# Designing a minibinder for an antitoxin SocA-like Panacea domain-containing protein

Target, from Flavobacteriales: MNLDFNIQSFIQPVLYILNKAGKPLDTHKISKILYFADREHLAKYGTSITDDSYIAMKYGPVPSTIYDIIKAVLGSSEIIPEEVVNNYFEKFSEKEINALAGYDEDEFSQSEIECLDNSLKKYLNRSFSFLTNESHDLAWDNAYYTMDVLKIAKAGGADRNMLNYIKEHNELANAKFY

Starting binder: GSSDDDDDDDDENSPKNRRLRASWEGSEAEFEEFVRKLAAAQAAGDVAEQQRLYQEYREDNLAFAAELQ

Predicted structure:
Amino acid sequence: MNLDFNIQSFIQPVLYILNKAGKPLDTHKISKILYFADREHLAKYGTSITDDSYIAMKYGPVPSTIYDIIKAVLGSSEIIPEEVVNNYFEKFSEKEINALAGYDEDEFSQSEIECLDNSLKKYLNRSFSFLTNESHDLAWDNAYYTMDVLKIAKAGGADRNMLNYIKEHNELANAKFY
Amino acid sequence: GSSDDDDDDDDENSPKNRRLRASWEGSEAEFEEFVRKLAAAQAAGDVAEQQRLYQEYREDNLAFAAELQ
Repeated sequence: MNLDFNIQSFIQPVLYILNKAGKPLDTHKISKILYFADREHLAKYGTSITDDSYIAMKYGPVPSTIYDIIKAVLGSSEIIPEEVVNNYFEKFSEKEINALAGYDEDEFSQSEIECLDNSLKKYLNRSFSFLTNESHDLAWDNAYYTMDVLKIAKAGGADRNMLNYIKEHNELANAKFY
Repeated sequence: GSSDDDDDDDDENSPKNRRLRASWEGSEAEFEEFVRKLAAAQAAGDVAEQQRLYQEYREDNLAFAAELQ
């Protein structure tokens, strides 16, 4: 079990998108909305919203810790205890979860809200195959497992100056892959 | 919704999208098995097995993406 866990940075973005969607969502949809929001925020502002690592799964990028949280809500995680998430989410069906709480505005900057809203507007109502294909970007194509944050930013449209900024700050902030 | 230009198949209820959603569960199981095998290889200090697992996982992903297109 990883003991350096800041759970709110993972829970709050999921609460945000579930509250704004106003309906249950499955793991794939949640993962892609968050990925595209993180990709945009990286490309425009040089940081991630979720602070999660993205894994290149078959159907596109998946945020690693958030994936485990969703599986805990669905009753299929051996890593995260259900009591950690039970106040925030409920299982709605075999594959979908609902929010039980609102999101905390103090957990988000204005730029993070902008990117989450943009992703919801563009992708909430797109199909499974569209989201899968759209998420098979250059960062996904080049990953063996964990996706490279510089490649995610580049896939989001980051120019050379932003890529240099991220590279310098990523090295200073301790890289998330092993 | 429905769309006149449906190469991307934006219809969630199309046969393609129903098949992809159904196969998503299998891909989650495959991923979790990969993670278990990787953890075992790491615990054993088996660098060659770790490299083989990473390579196989990526090759399977790329083959899927090519087939999907």

Every structure and every effect on binding here is computed, not measured.

## Round 1: W24F/L68V

The starting binder is our first template, the best design so far. Its W24, in helix 1, rests against target T27, H28, Y59 and F128; L68, in helix 2, meets target T132 and N133. Is it a worse binder after W24F/L68V?

Prediction: No, it binds better, and becomes the template. F24 keeps the aromatic partners, V68 only grazes target N133, and the binder's L20 backbone gains a hydrogen bond to target Y59. The smaller ring may fit better, though either replacement could be responsible.

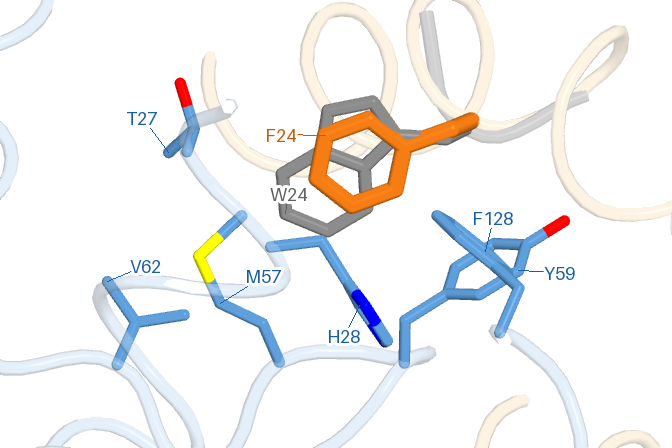
W24F beside target H28, Y59 and F128, with the old side chain gray, the new orange and target residues blue. In every panel, a dashed line is a polar contact in that particular model; only those that persist from model to model count as bonds in the text.

## Round 2: N61D/A65E

In helix 2, N61 hydrogen-bonds to the target's A56 backbone and touches W140; A65 lies against target H136 and W140. Does N61D/A65E improve complementarity?

Prediction: No, binding worsens greatly. D61 loses the hydrogen bond, plausibly because aspartate lacks the amide donor, and E65 approaches target D141, which probably repels it.

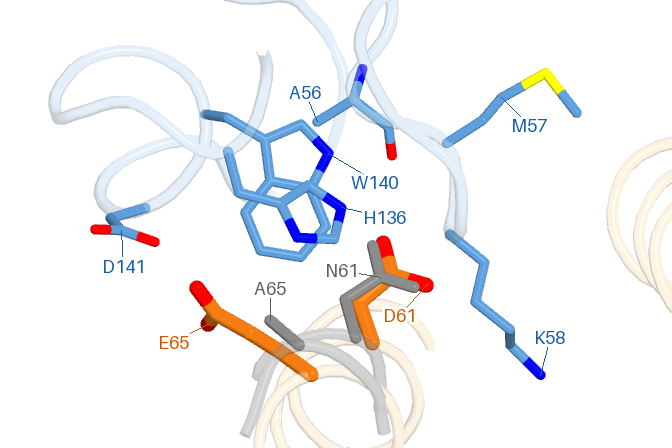
N61D/A65E near target A56, W140 and D141.

## Round 3: F24I/E25M

F24 sits among target H28, Y59 and F128, while E25 brushes target K95. How does F24I/E25M alter the interaction?

Prediction: It is diminished. I24 keeps those neighbors and M25 leans on target K95, but binder E28 loses target Y67 and K71. Removing the ring may shift helix 1.

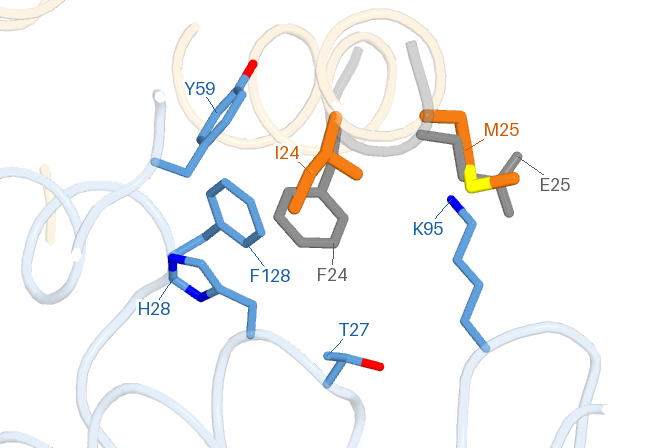
F24I/E25M with target H28, Y59, K95 and F128.

## Round 4: F31W/F64Q

F31, in helix 1, contacts target I55, M57 and Y145; F64, in helix 2, contacts target K58, Y59 and H136. Will F31W/F64Q let the binder engage more strongly?

Prediction: No, far less strongly, with no reliable placement on the target. Crowding at 31 or the lost ring at 64 could be the cause.

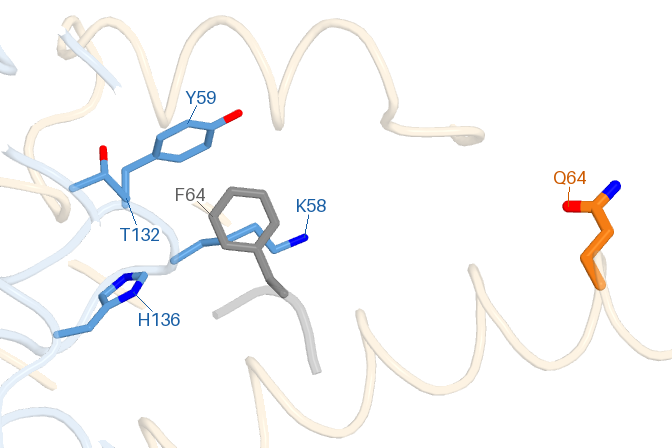
F64Q, overlaid on the template's pose, by target K58, Y59 and H136.

## Round 5: E25S/N61F

E25 hardly reaches target K95, whereas N61 bonds to the target's A56 backbone beside W140. Which way does affinity move with E25S/N61F?

Prediction: Sharply downward, and the binding position is uncertain. N61F seems the likelier cause, since phenylalanine adds bulk and cannot make that bond.

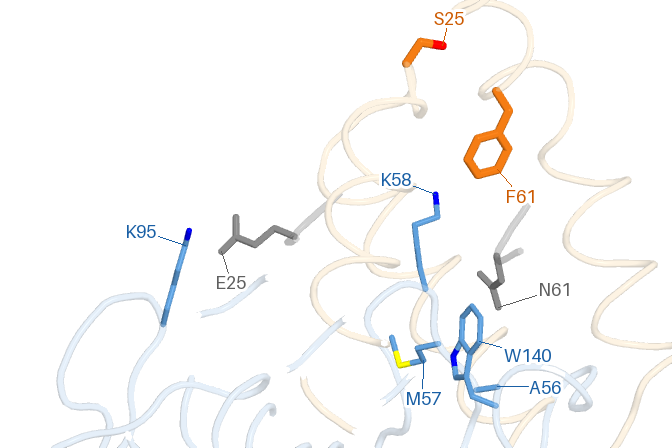
E25S/N61F, overlaid on the template's pose, with target A56, K95 and W140.

## Round 6: N17W/F24W

N17, in helix 1, hydrogen-bonds to target S129 through both that residue's backbone and its side chain; F24 adjoins target H28, Y59 and F128. Is the binder worse after N17W/F24W?

Prediction: Yes, it binds much worse. W24 keeps those partners, but W17 merely leans on target F128 and S129, and binder D10 loses its salt bridge to target R126. The added bulk probably disturbs this polar patch.

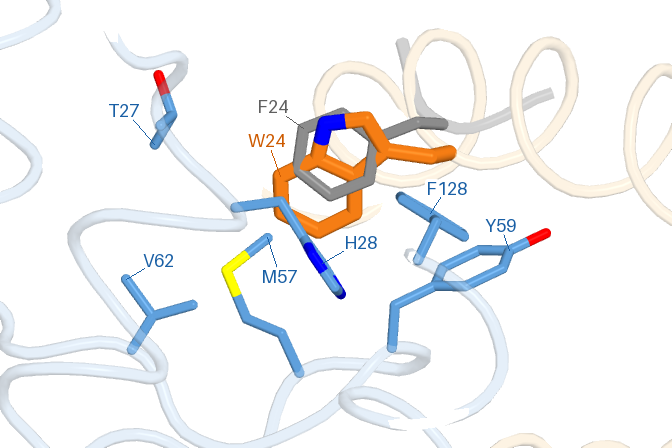
F24W among target H28, Y59 and F128.

## Round 7: F24I/E28M

Along helix 1 from F24 and its aromatic partners, E28 hydrogen-bonds to target Y67 and forms a salt bridge with target K71. Does F24I/E28M improve the fit?

Prediction: No, binding worsens. I24 loses target H28, and M28 touches target M57 and Y67 without either polar bond. Both F24I designs lose E28's bonds, so those and the ring may each matter.

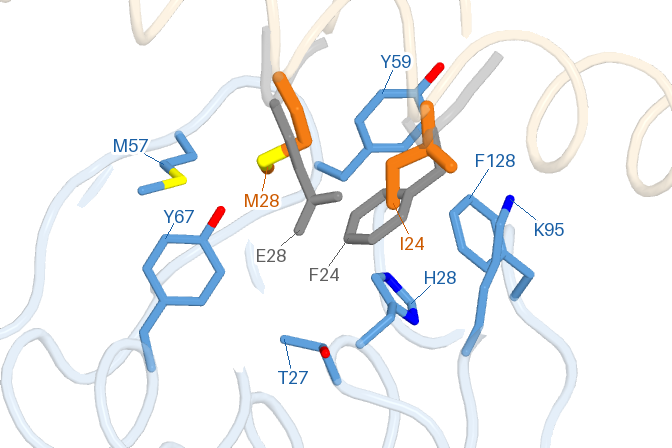
F24I/E28M near target H28, M57, Y67 and F128.

## Round 8: N17Q/L20P

N17 bonds to target S129. L20 nestles against target Y59, F128 and S129, its backbone bonding to Y59. What does N17Q/L20P do to the interaction?

Prediction: It is greatly diminished, leaving no dependable pose. Proline may kink helix 1, and glutamine may be too long for N17's bonds.

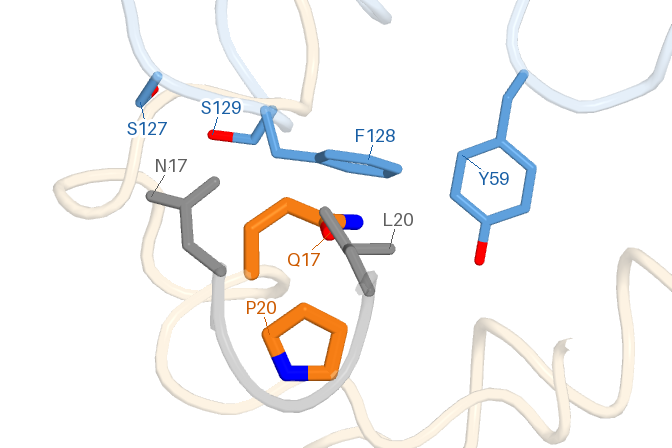
N17Q/L20P, overlaid on the template's pose, by target Y59, F128 and S129.

## Round 9: F24D/Y54I

F24 meets target H28, Y59 and F128; Y54, in helix 2, meets target Y144 and Y145. Will F24D/Y54I strengthen engagement?

Prediction: No, it becomes far weaker. I54 retains both tyrosines, but D24 loses target H28. A carboxylate among aromatic rings probably pays heavily for shedding water.

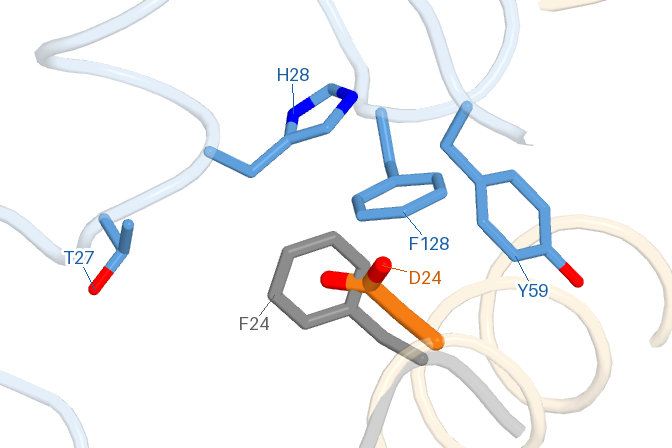
F24D beside target H28, Y59 and F128.

## Round 10: F24P/F64W

F24 and F64 both touch target Y59, with F24 also reaching target H28 and F128, and F64 target K58 and H136. Where does affinity go with F24P/F64W?

Prediction: Steeply downward. W64 adds target T132, but P24 abandons target H28 and Y59, and binder E28 loses its polar bonds. Proline likely distorts the helix.

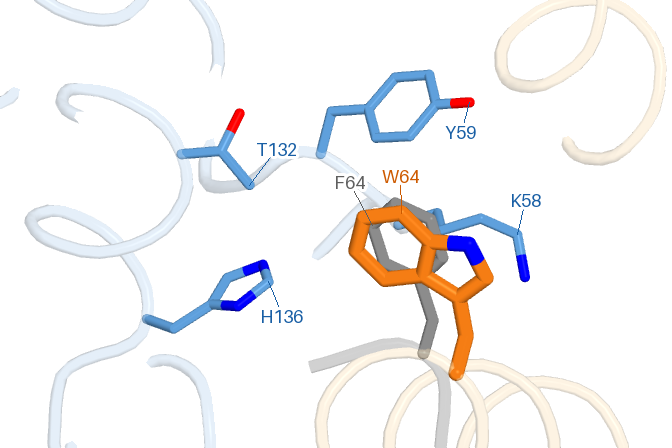
F64W with target K58, Y59, T132 and H136.

## Round 11: D9W/V68Q

The backbone of D9, in the leading loop, bonds to target S127 and S129; V68 skims target N133. Does D9W/V68Q make a worse binder?

Prediction: Yes, it binds worse. W9 gains target F130 but drops the S129 bond, while Q68 stays peripheral. Binder L20 also loses its bond to target Y59. The new contact apparently cannot compensate.

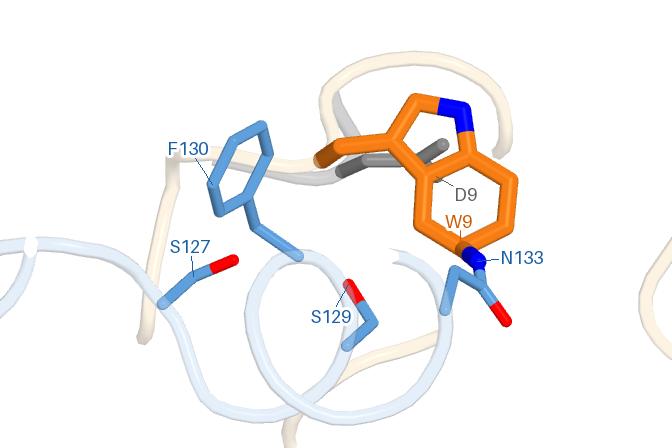
D9W near target S127, S129 and F130.

## Round 12: K16Y/F64T

K16, in helix 1, rests on target S129, and F64 on target K58, Y59 and H136. Does K16Y/F64T improve complementarity?

Prediction: No, binding worsens severely, and no trustworthy arrangement emerges. Threonine may leave a gap at 64, though tyrosine could also crowd the target.

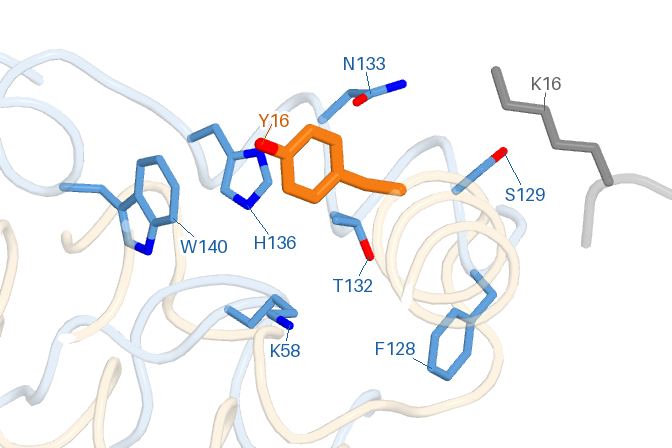
K16Y, overlaid on the template's pose, near target F128, S129 and T132.

## Round 13: S23D/R58K

S23, in helix 1, hydrogen-bonds to target Y59. R58, in helix 2, bonds to target Y144 and the D141 backbone. How does S23D/R58K change the interaction?

Prediction: It is enhanced, and this design becomes the template. D23 only brushes target Y59. Binder K58 keeps the D141 bond and lies along target N142, A143 and Y144, while binder N61 gains contact with target K58. Slimmer lysine may settle in better, but neither replacement is tested alone.

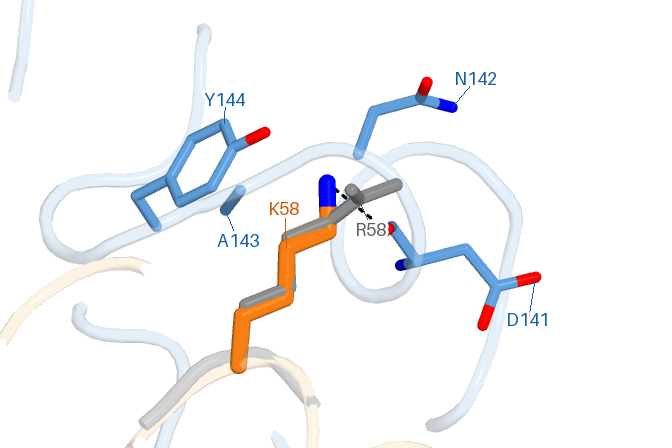
R58K alongside target D141, N142, A143 and Y144.

## Round 14: L20R/F64T

L20 contacts target Y59, F128 and S129; F64 contacts target K58, Y59 and H136. Will L20R/F64T let the binder hold more strongly?

Prediction: No, less strongly. R20 hydrogen-bonds to target S129 but loses the backbone bond to Y59, and T64 misses target H136. Threonine still permits a pose here, but probably covers too little surface.

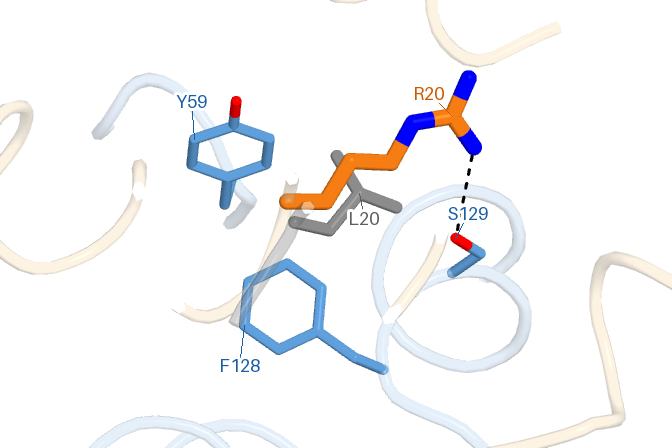
L20R beside target Y59, F128 and S129.

## Round 15: D10V/L62F

Loop residue D10 forms a salt bridge with target R126 and hydrogen bonds with S127; L62, in helix 2, grazes target W140 and D141. Which way does D10V/L62F move affinity?

Prediction: Far downward, without a convincing docked position. Valine cannot reproduce D10's side-chain bonds, and phenylalanine may add crowding.

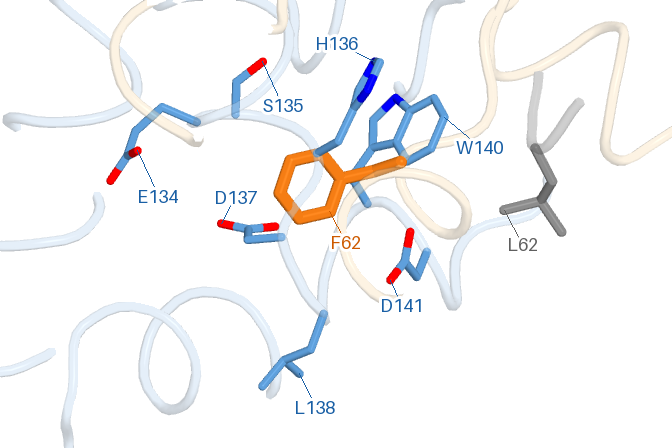
L62F, overlaid on the template's pose, near target W140 and D141.

## Round 16: F31W/Y57R

F31 lies against target I55, M57 and Y145; Y57, in helix 2, lightly touches target A56, M57, K58 and Y144. Is the binder worse after F31W/Y57R?

Prediction: No, it binds about the same, and the template stays. W31 keeps F31's partners and R57 remains marginal. Tryptophan appears tolerated, which points toward F64Q in round 4.

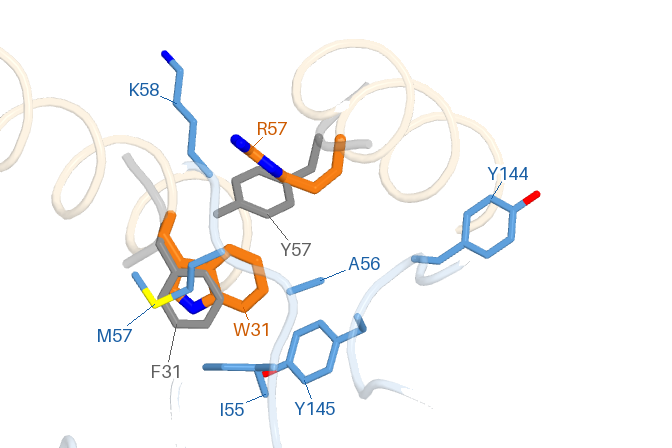
F31W/Y57R with target I55, M57, Y144 and Y145.

## Round 17: K58I/Q69M

Binder K58 bonds to the target's D141 backbone and follows N142 through Y144; terminal Q69 just reaches target N133. Does K58I/Q69M improve the fit?

Prediction: No, binding worsens drastically, and the placement becomes unreliable. Short, branched isoleucine probably lacks the reach and polar tip that lysine and arginine share.

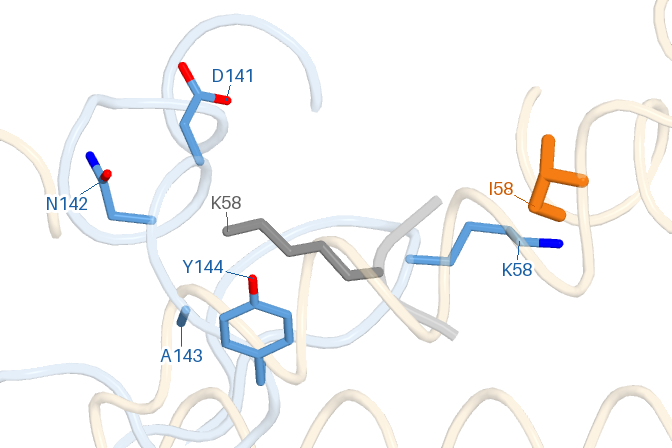
K58I, overlaid on the template's pose, by target D141 and Y144.

## Round 18: Y57H/V68I

Y57 makes glancing contacts around target A56, as V68 does around target N133. How does Y57H/V68I alter the interaction?

Prediction: It is essentially unaltered, so the template stays. H57 bonds to the target's A56 backbone and I68 remains peripheral, while binder K58 loses its bond to target D141. Gains and losses may cancel.

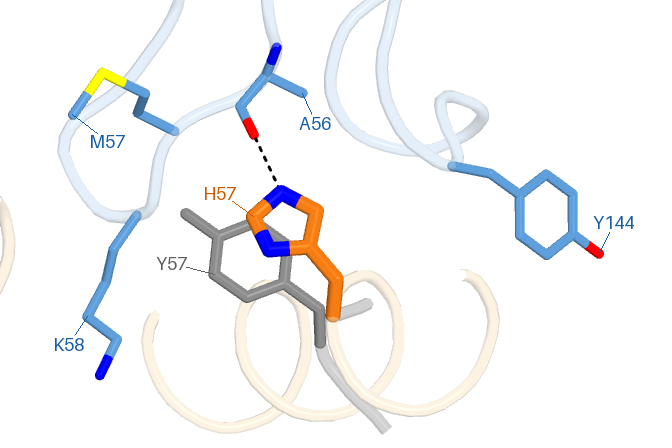
Y57H near target A56, M57, K58 and Y144.

## What this target wants

The best design comes from round 13 and carries S23D/W24F/R58K/L68V. It is predicted to bind far better than the start, with a confidently modelled interface.

Final binder: GSSDDDDDDDDENSPKNRRLRADFEGSEAEFEEFVRKLAAAQAAGDVAEQQRLYQEYKEDNLAFAAEVQ

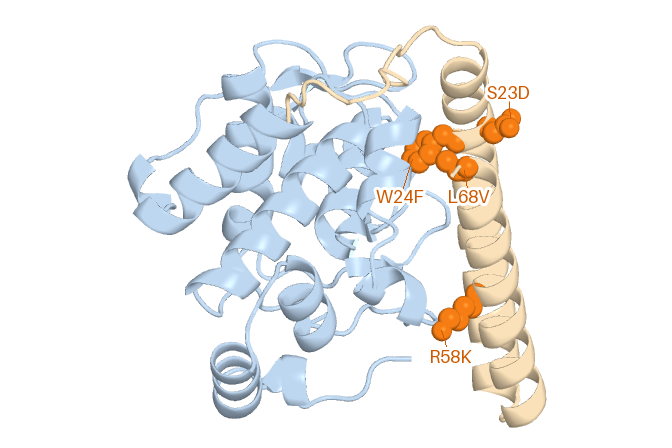
The final complex, with the target pale blue, the binder pale orange and changed side chains as orange spheres.

Because replacements come in pairs, single-position preferences are inferences. The predictions favor a hydrophobic center: binder L20 and F24 against target Y59 and F128, F64 against target Y59 and H136, and aromatic rings at binder 31 and 54 against target Y145.

Around it, they favor well-matched polar side chains: binder D10 for target R126, N17 for target S129, E28 for target Y67 and K71, and N61 for the target's A56 backbone. Binder 58 suits a long, basic residue, with lysine in the best design, and binder 57 appears permissive.

They disfavor proline within helix 1, aliphatic or acidic residues at binder 24, small or polar residues at 64, added negative charge near target W140 and D141, and trading the polar anchors for hydrophobic bulk.